# Mutating a minibinder against an Agrococcus DUF2695 protein

The target is the DUF2695 domain-containing protein from Agrococcus.

Target sequence: MEDPAAAPIVAEAEAHIGELLALWLTPRPGECLPCFLHRSVEAFGCQNDLRFASRYRDLVAPRATRLRERLEACGGYCDCEALMNVFEPARHLWTPAYEEERPGGGAVCSDAEPPERMPPCGGVRRASTRPCGNWYALRRLYSGRLRRRRW

Starting binder: SRAEREAALGRLYRKLGREIFLRWLRDVRGAEEAESGADFLRRLRRAIRRAAGESEEIADRLFAVIASFQPGSPEFWRRLMR

Predicted starting complex, target first:
Amino acid sequence: MEDPAAAPIVAEAEAHIGELLALWLTPRPGECLPCFLHRSVEAFGCQNDLRFASRYRDLVAPRATRLRERLEACGGYCDCEALMNVFEPARHLWTPAYEEERPGGGAVCSDAEPPERMPPCGGVRRASTRPCGNWYALRRLYSGRLRRRRW
Amino acid sequence: SRAEREAALGRLYRKLGREIFLRWLRDVRGAEEAESGADFLRRLRRAIRRAAGESEEIADRLFAVIASFQPGSPEFWRRLMR
């Protein structure tokens, strides 16, 4: 009749598939928005929309119903623009600007550069849309109202 | 919910049989070794095709079960797995 081994096999499958999918597709506990965006864009690329930011809002911060509008108002119309225009790696992570002397008697100047890799997420409280300590965000992302309909 | 996902997996187990279900599960577990997000998705698609063979019905059910682990927009998953 019923295979008696089915229930434990099915239970194990449910647990394992859930863990596997969460590894790639779900914000981790305490993971901040820009950390999730950064690893998701690195893993899957940007598709010219805010699909990963919207996923973060849906799964982590469902009460932040204006998140997409706020990102767009700050110049983030897709996930990669959000990472470039709305968030910025915190300054302590940048390679500082410097000047070096050449053997031939000139100087080579280097501007400060953003980090090539971000450190692990520093953590945020539940349901937060704020960055962890690895990022700065435009102040107006979290303050004030979006422009209301005129007239 | 967990109960609904287990029920769906149980129906697939009965439909596919033990050996095909376990092979599918091993293929899905193999996606842990993916080197990139694209590789991860490719491995999941391959696991579905190998278990379903020519049956579009079984492929759809396998896709639906995996998709049920992703709460939120079904459109997100569908577009990602294209």

All structures and outcomes here are computed predictions, with no measurements behind them.

## F21Y+L25A

In the starting binder, our first baseline, F21 rests against target I9 and A13, and L25 against target A13. What happens with tyrosine and alanine?

Prediction: The pair is strongly deleterious, and the model cannot place the binder reliably. Adding a hydroxyl while shortening a neighbor may spoil this nonpolar patch.

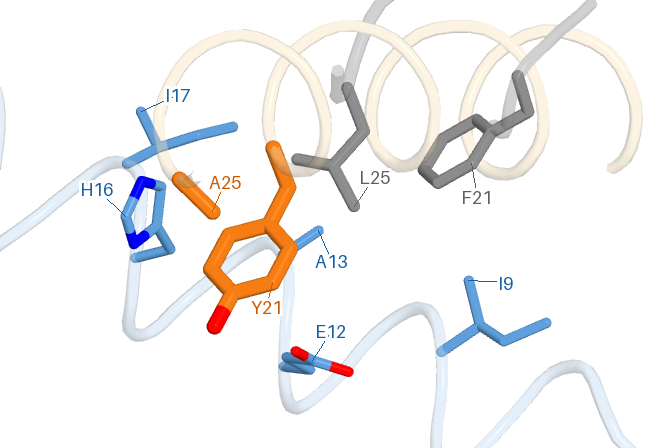
F21Y+L25A overlaid on the baseline pose, with old side chains gray, new ones orange, and target residues including I9 and A13 blue. Throughout, dashed lines are the polar contacts of just the one model drawn; the text goes by what most predictions agree on, which may be fewer bonds.

## W24R+A31V+I66V

Binder W24 and I66 meet target I17 and L21 respectively, while A31 grazes target L20. How do an arginine and two valines fare?

Prediction: Binding is much less likely, by the model. In a different pose, binder R24 has no stable contact and both valines only brush the target, suggesting lost hydrophobic packing.

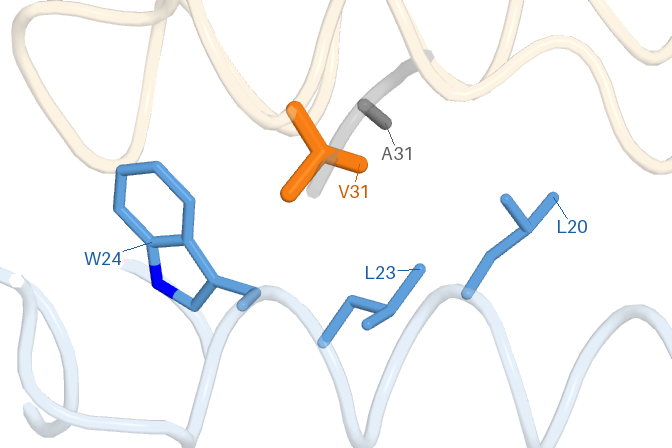
A31V in the new pose, near target L20, L23 and W24.

## F40M

Binder F40 sits against target L20, L21 and W24. What does a flexible methionine do here?

Prediction: It is strongly deleterious. Methionine keeps only target W24, the pose shifts, and binder I66 leaves target L21. The broad ring seems necessary to span this patch.

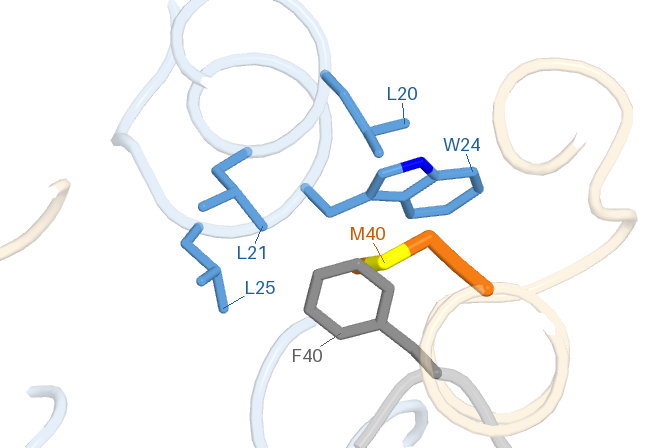
F40M beside target L20, L21, W24 and L25.

## L9Q+A31E+A34Y

Binder L9 covers target V10, A13 and E14; A31 and A34 skim target L20 and W24 respectively. What if all three become more polar?

Prediction: The design is far less likely to bind, and its placement is uncertain. Glutamine may suit leucine's largely nonpolar site poorly, though no mutation is isolated.

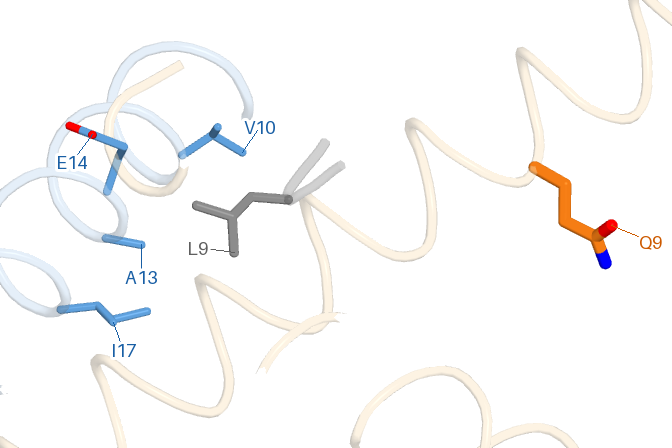
L9Q overlaid near target V10, A13 and E14.

## R29Y

Binder R29 forms a salt bridge with target E12 and leans on target H16. How does tyrosine compare?

Prediction: Tyrosine is highly deleterious, leaving no dependable pose. Losing the charge that pairs with target E12 is a plausible cause.

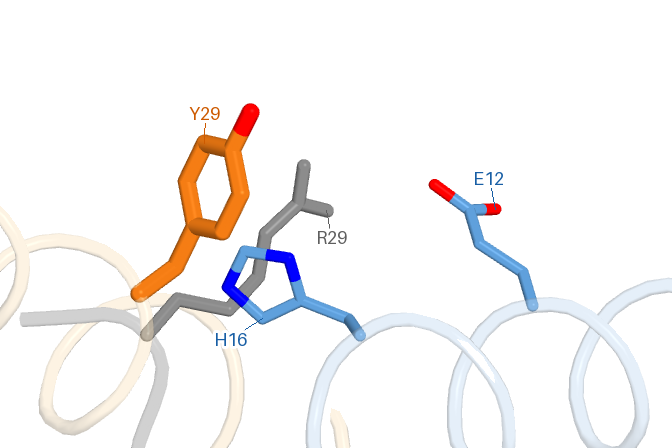
R29Y overlaid near target E12 and H16.

## R14Y+V28W

Binder R14 just reaches target E2, and V28 lightly touches target I17 and L20. What follows when both become aromatic?

Prediction: Modelled binding becomes much less likely, with no convincing arrangement. Tryptophan may crowd the target helix, or the lost charge may matter.

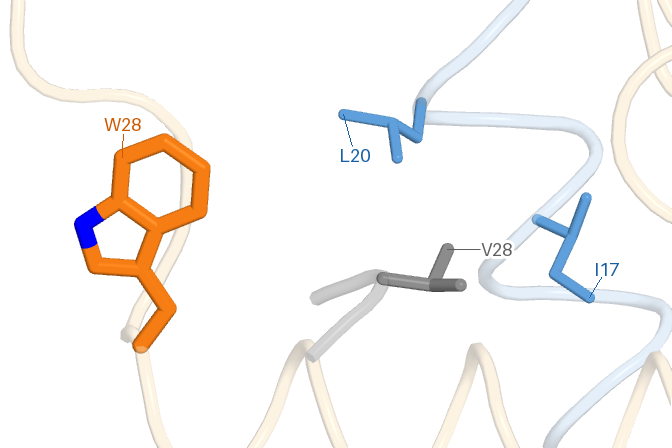
V28W overlaid near target I17 and L20.

## R14Y+S73A

Binder R14 and loop residue S73 make glancing contact with target E2 and D58 respectively. What if the same tyrosine comes with alanine in the loop?

Prediction: This pair is also strongly deleterious, and the pose is unresolved. Suspicion falls on the shared R14Y, but the faint contacts explain little.

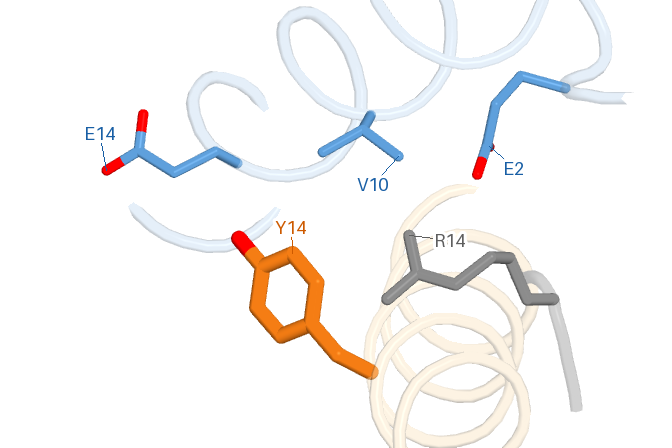
R14Y overlaid near target E2, V10 and E14.

## E32L+G37W

Binder E32 lies against target H16 and L20, while G37 shares a backbone hydrogen bond with target A43. What do two hydrophobic replacements bring?

Prediction: The model finds binding far less likely. Leucine meets target L20 and L23, and tryptophan target A43 and F44, but the pose shifts. Binder R29 loses its salt bridge and binder L22 and L41 lose packing, which may outweigh the gains.

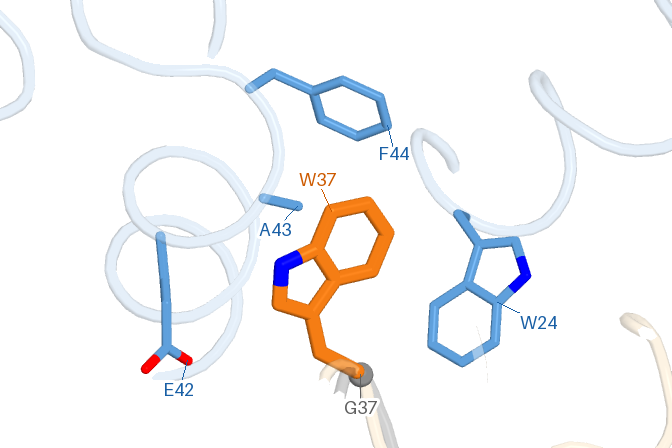
G37W in the new pose, near target W24, A43 and F44.

## L9P+A31M+F69Y

Binder L9 contacts target V10, A13 and E14; A31 grazes target L20; F69 covers target E14, I17, G18 and L21. How do proline, methionine and tyrosine fare?

Prediction: Together they are strongly deleterious, and no trustworthy complex emerges. Proline, lacking a backbone amide hydrogen, may disrupt the binder's first helix, though the others could contribute.

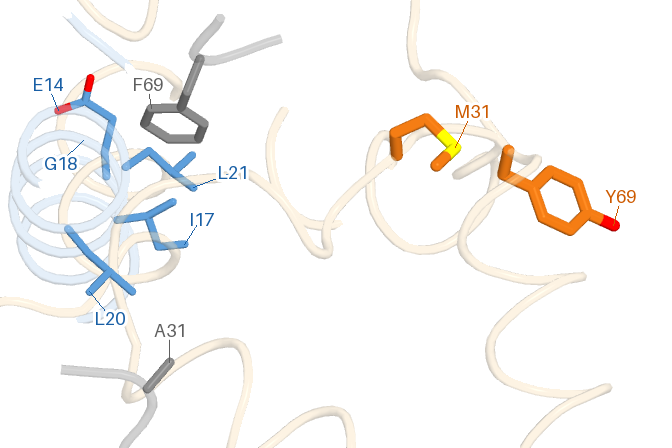
A31M+F69Y overlaid near target I17, G18, L20 and L21.

## A34M

Binder A34, in a loop, scarcely reaches target W24. What does a longer side chain do?

Prediction: The design is much less likely to bind and has no reliable pose. Crowding is possible, but so slight a contact offers no clear explanation.

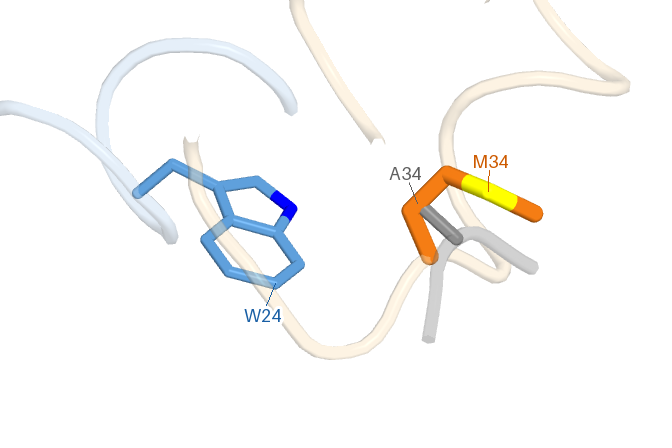
A34M overlaid near target W24.

## G37Y+F69Y

Binder G37 hydrogen-bonds to the backbone of target A43, and F69 lies across target E14, I17, G18 and L21. What if both become tyrosine?

Prediction: The effect is highly deleterious. Binder Y37 meets target W24 and A43, Y69 loses target G18, and the binder shifts. Both designs enlarging G37 pull binder L41 off target F44, hinting that bulk fits poorly there.

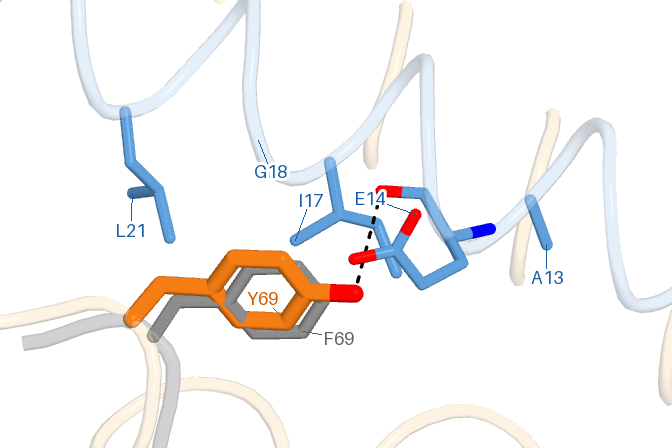
F69Y in the new pose, near target E14, I17 and L21.

## F21H

Binder F21 presses against target I9 and A13. How does histidine's smaller ring compare?

Prediction: Binding is far less likely, by the model, which settles on no pose. As in the design containing F21Y, a more polar ring probably suits these nonpolar partners badly.

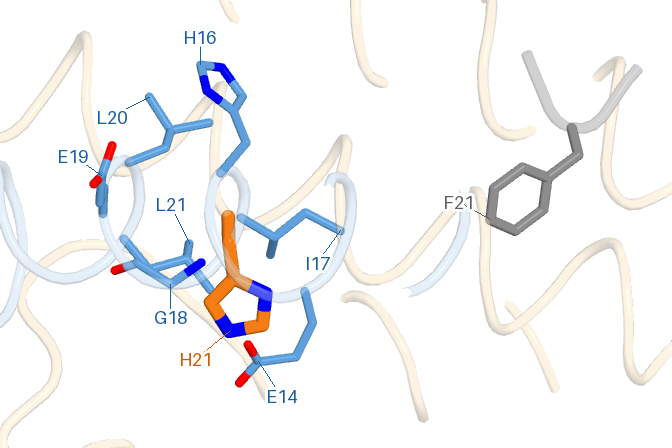
F21H overlaid on the baseline pose, with target residues including H16, I17 and L20.

## E6Y

Binder E6, on the first helix, touches target V10 and the similarly charged E14. What does tyrosine change?

Prediction: The mutation is beneficial, and this design becomes the baseline. Binder Y6 hydrogen-bonds to the backbone of target A7 and rests on target V10 and A11; binder Y13 also gains target V10. Relieved repulsion and added packing probably both help.

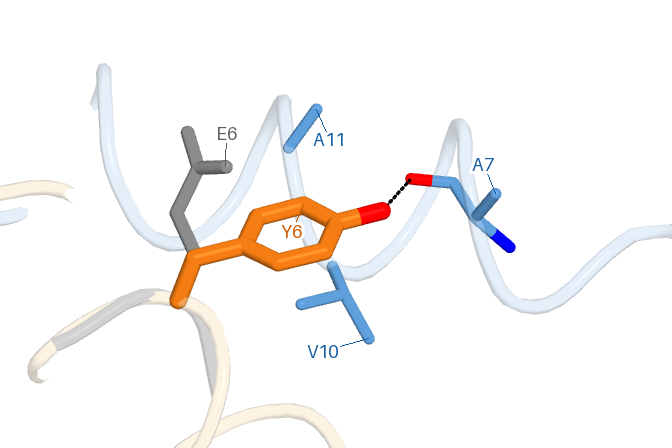
E6Y in the new pose, beside target A7, V10 and A11.

## W77R+R79E

In this baseline, binder W77 and R79, on the fifth helix, have no persistent target contact. What happens with arginine and glutamate?

Prediction: The design is more likely to bind and takes over as baseline. Neither new residue holds a stable contact, so the interface does not explain the gain.

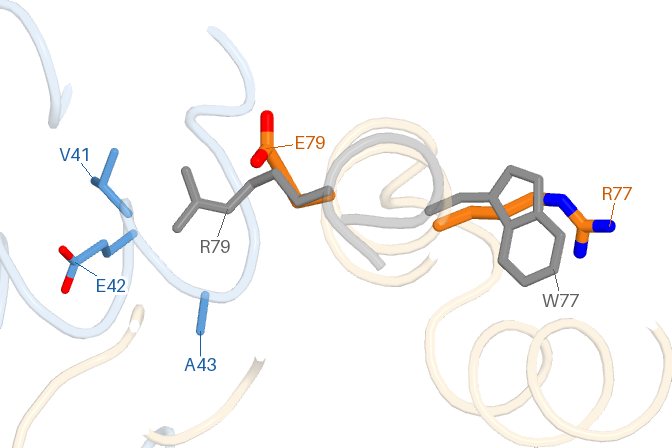
W77R+R79E with target V41, E42 and A43.

## Y13F+R29H+G72L

Binder Y13 hydrogen-bonds to target D3 and touches target A6, I9 and V10. Binder R29 now rests on target H16, and G72 brushes target Q47. How do phenylalanine, histidine and leucine compare?

Prediction: The combination is strongly deleterious, without a credible pose. Removing the tyrosine hydroxyl may cost the bond to target D3, but the effects cannot be separated.

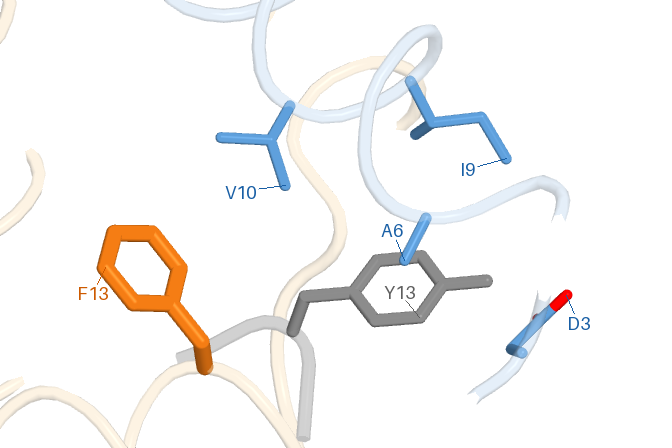
Y13F overlaid near target D3, A6, I9 and V10.

## R61E+S73L+E75Q

Binder R61 has no lasting contact, S73 hydrogen-bonds to target Q47 and the F44 backbone, and E75 touches target G45. What do glutamate, leucine and glutamine do?

Prediction: The trio is beneficial and joins the baseline. Binder L73 nestles among target L25, F44, Q47, R51 and F52, while Q75 adds packing and a backbone hydrogen bond to target Q47. Binder E61 stays unengaged, and R29 regains its salt bridge. Filling a partly hydrophobic pocket may explain the gain, though leucine is never tested alone.

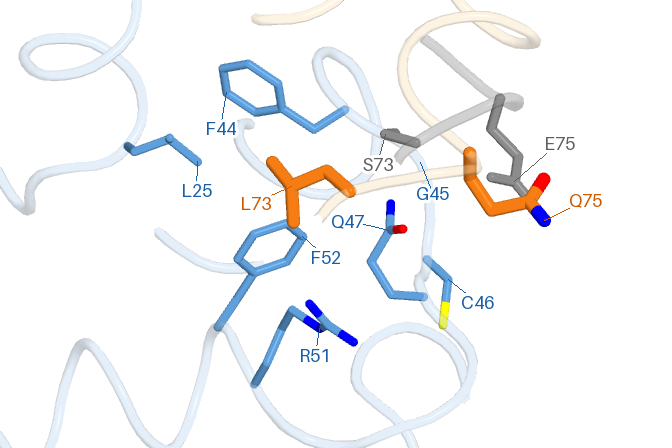
S73L+E75Q among target L25, F44, G45, Q47, R51 and F52.

## Y6E+L73S+Q75E

Binder Y6 contacts target A7, V10 and A11; L73 occupies the pocket by target F44; Q75 meets target G45 and Q47. What if all three revert?

Prediction: Binding is less likely, so the baseline stands. Binder E6 again approaches target E14's negative charge, S73 keeps only target F44 and Q47, and E75 makes only glancing contact. Renewed repulsion and lost packing are likely causes.

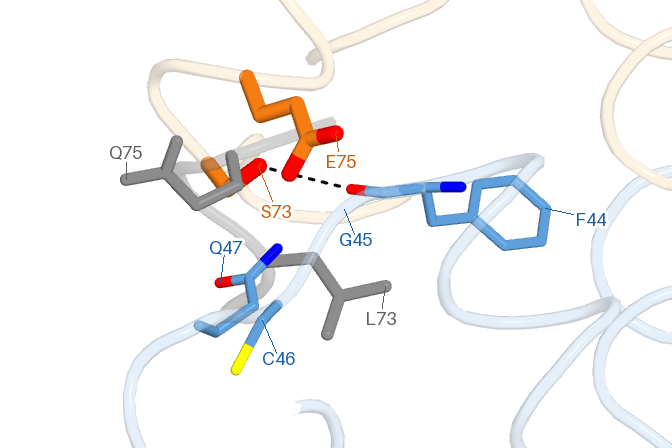
L73S+Q75E in the new pose, near target F44, G45, C46 and Q47.

## Y6L+F69S

Binder Y6 engages target A7, V10 and A11, while F69 spans target E14, I17, G18 and L21. What happens with leucine and serine?

Prediction: The pair is roughly neutral and is not carried forward. Binder L6 contacts target V10 and E14, while S69 only skims the surface. The F69 ring may be dispensable here, or leucine may offset its loss.

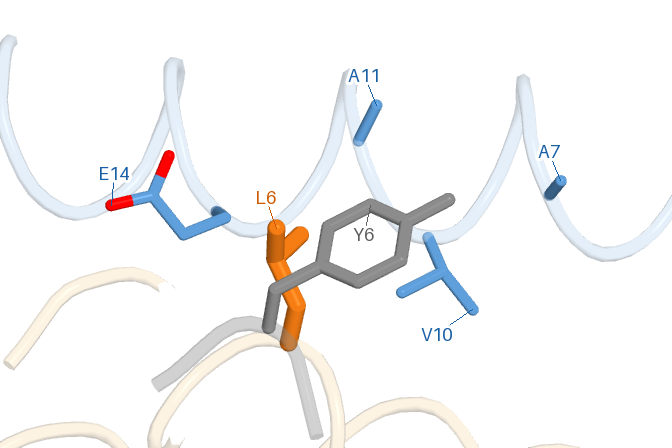
Y6L beside target A7, V10, A11 and E14.

## What this target wants

The best design carries E6Y+R61E+S73L+E75Q+W77R+R79E. By the model, it is far more likely to bind than the start, and its interface is confidently placed.

Final binder: SRAERYAALGRLYRKLGREIFLRWLRDVRGAEEAESGADFLRRLRRAIRRAAGESEEIADELFAVIASFQPGLPQFRRELMR

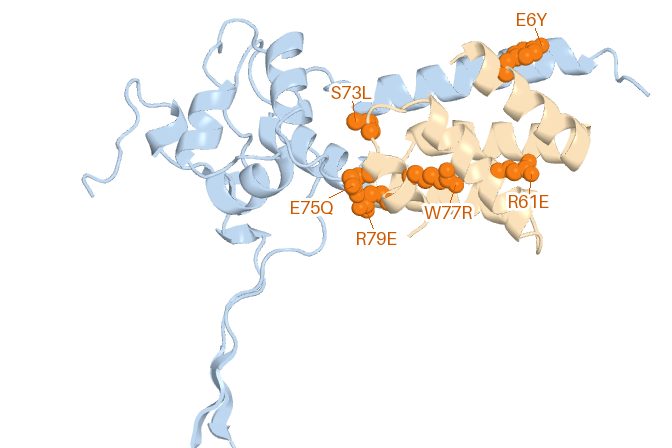
The final complex, with the target pale blue, the binder pale orange and mutated side chains as orange spheres.

The predictions favor a hydrophobic face along the target helix from I9 to W24. Single mutations support phenylalanine at binder positions 21 and 40, arginine at 29 opposite target E12, and a small alanine at 34. Combined mutations suggest, less firmly, keeping binder L9, Y13, W24, L25 and G37.

At binder position 6, near target E14, they favor an uncharged side chain that packs, such as tyrosine. Around target F44 and Q47, they favor binder L73 together with Q75. Binder E61, R77 and E79 accompany predicted gains without a clear structural reason.

The predictions argue against putting polar groups into the nonpolar patch, placing like charges together, or adding bulk that makes new contacts at the expense of established ones.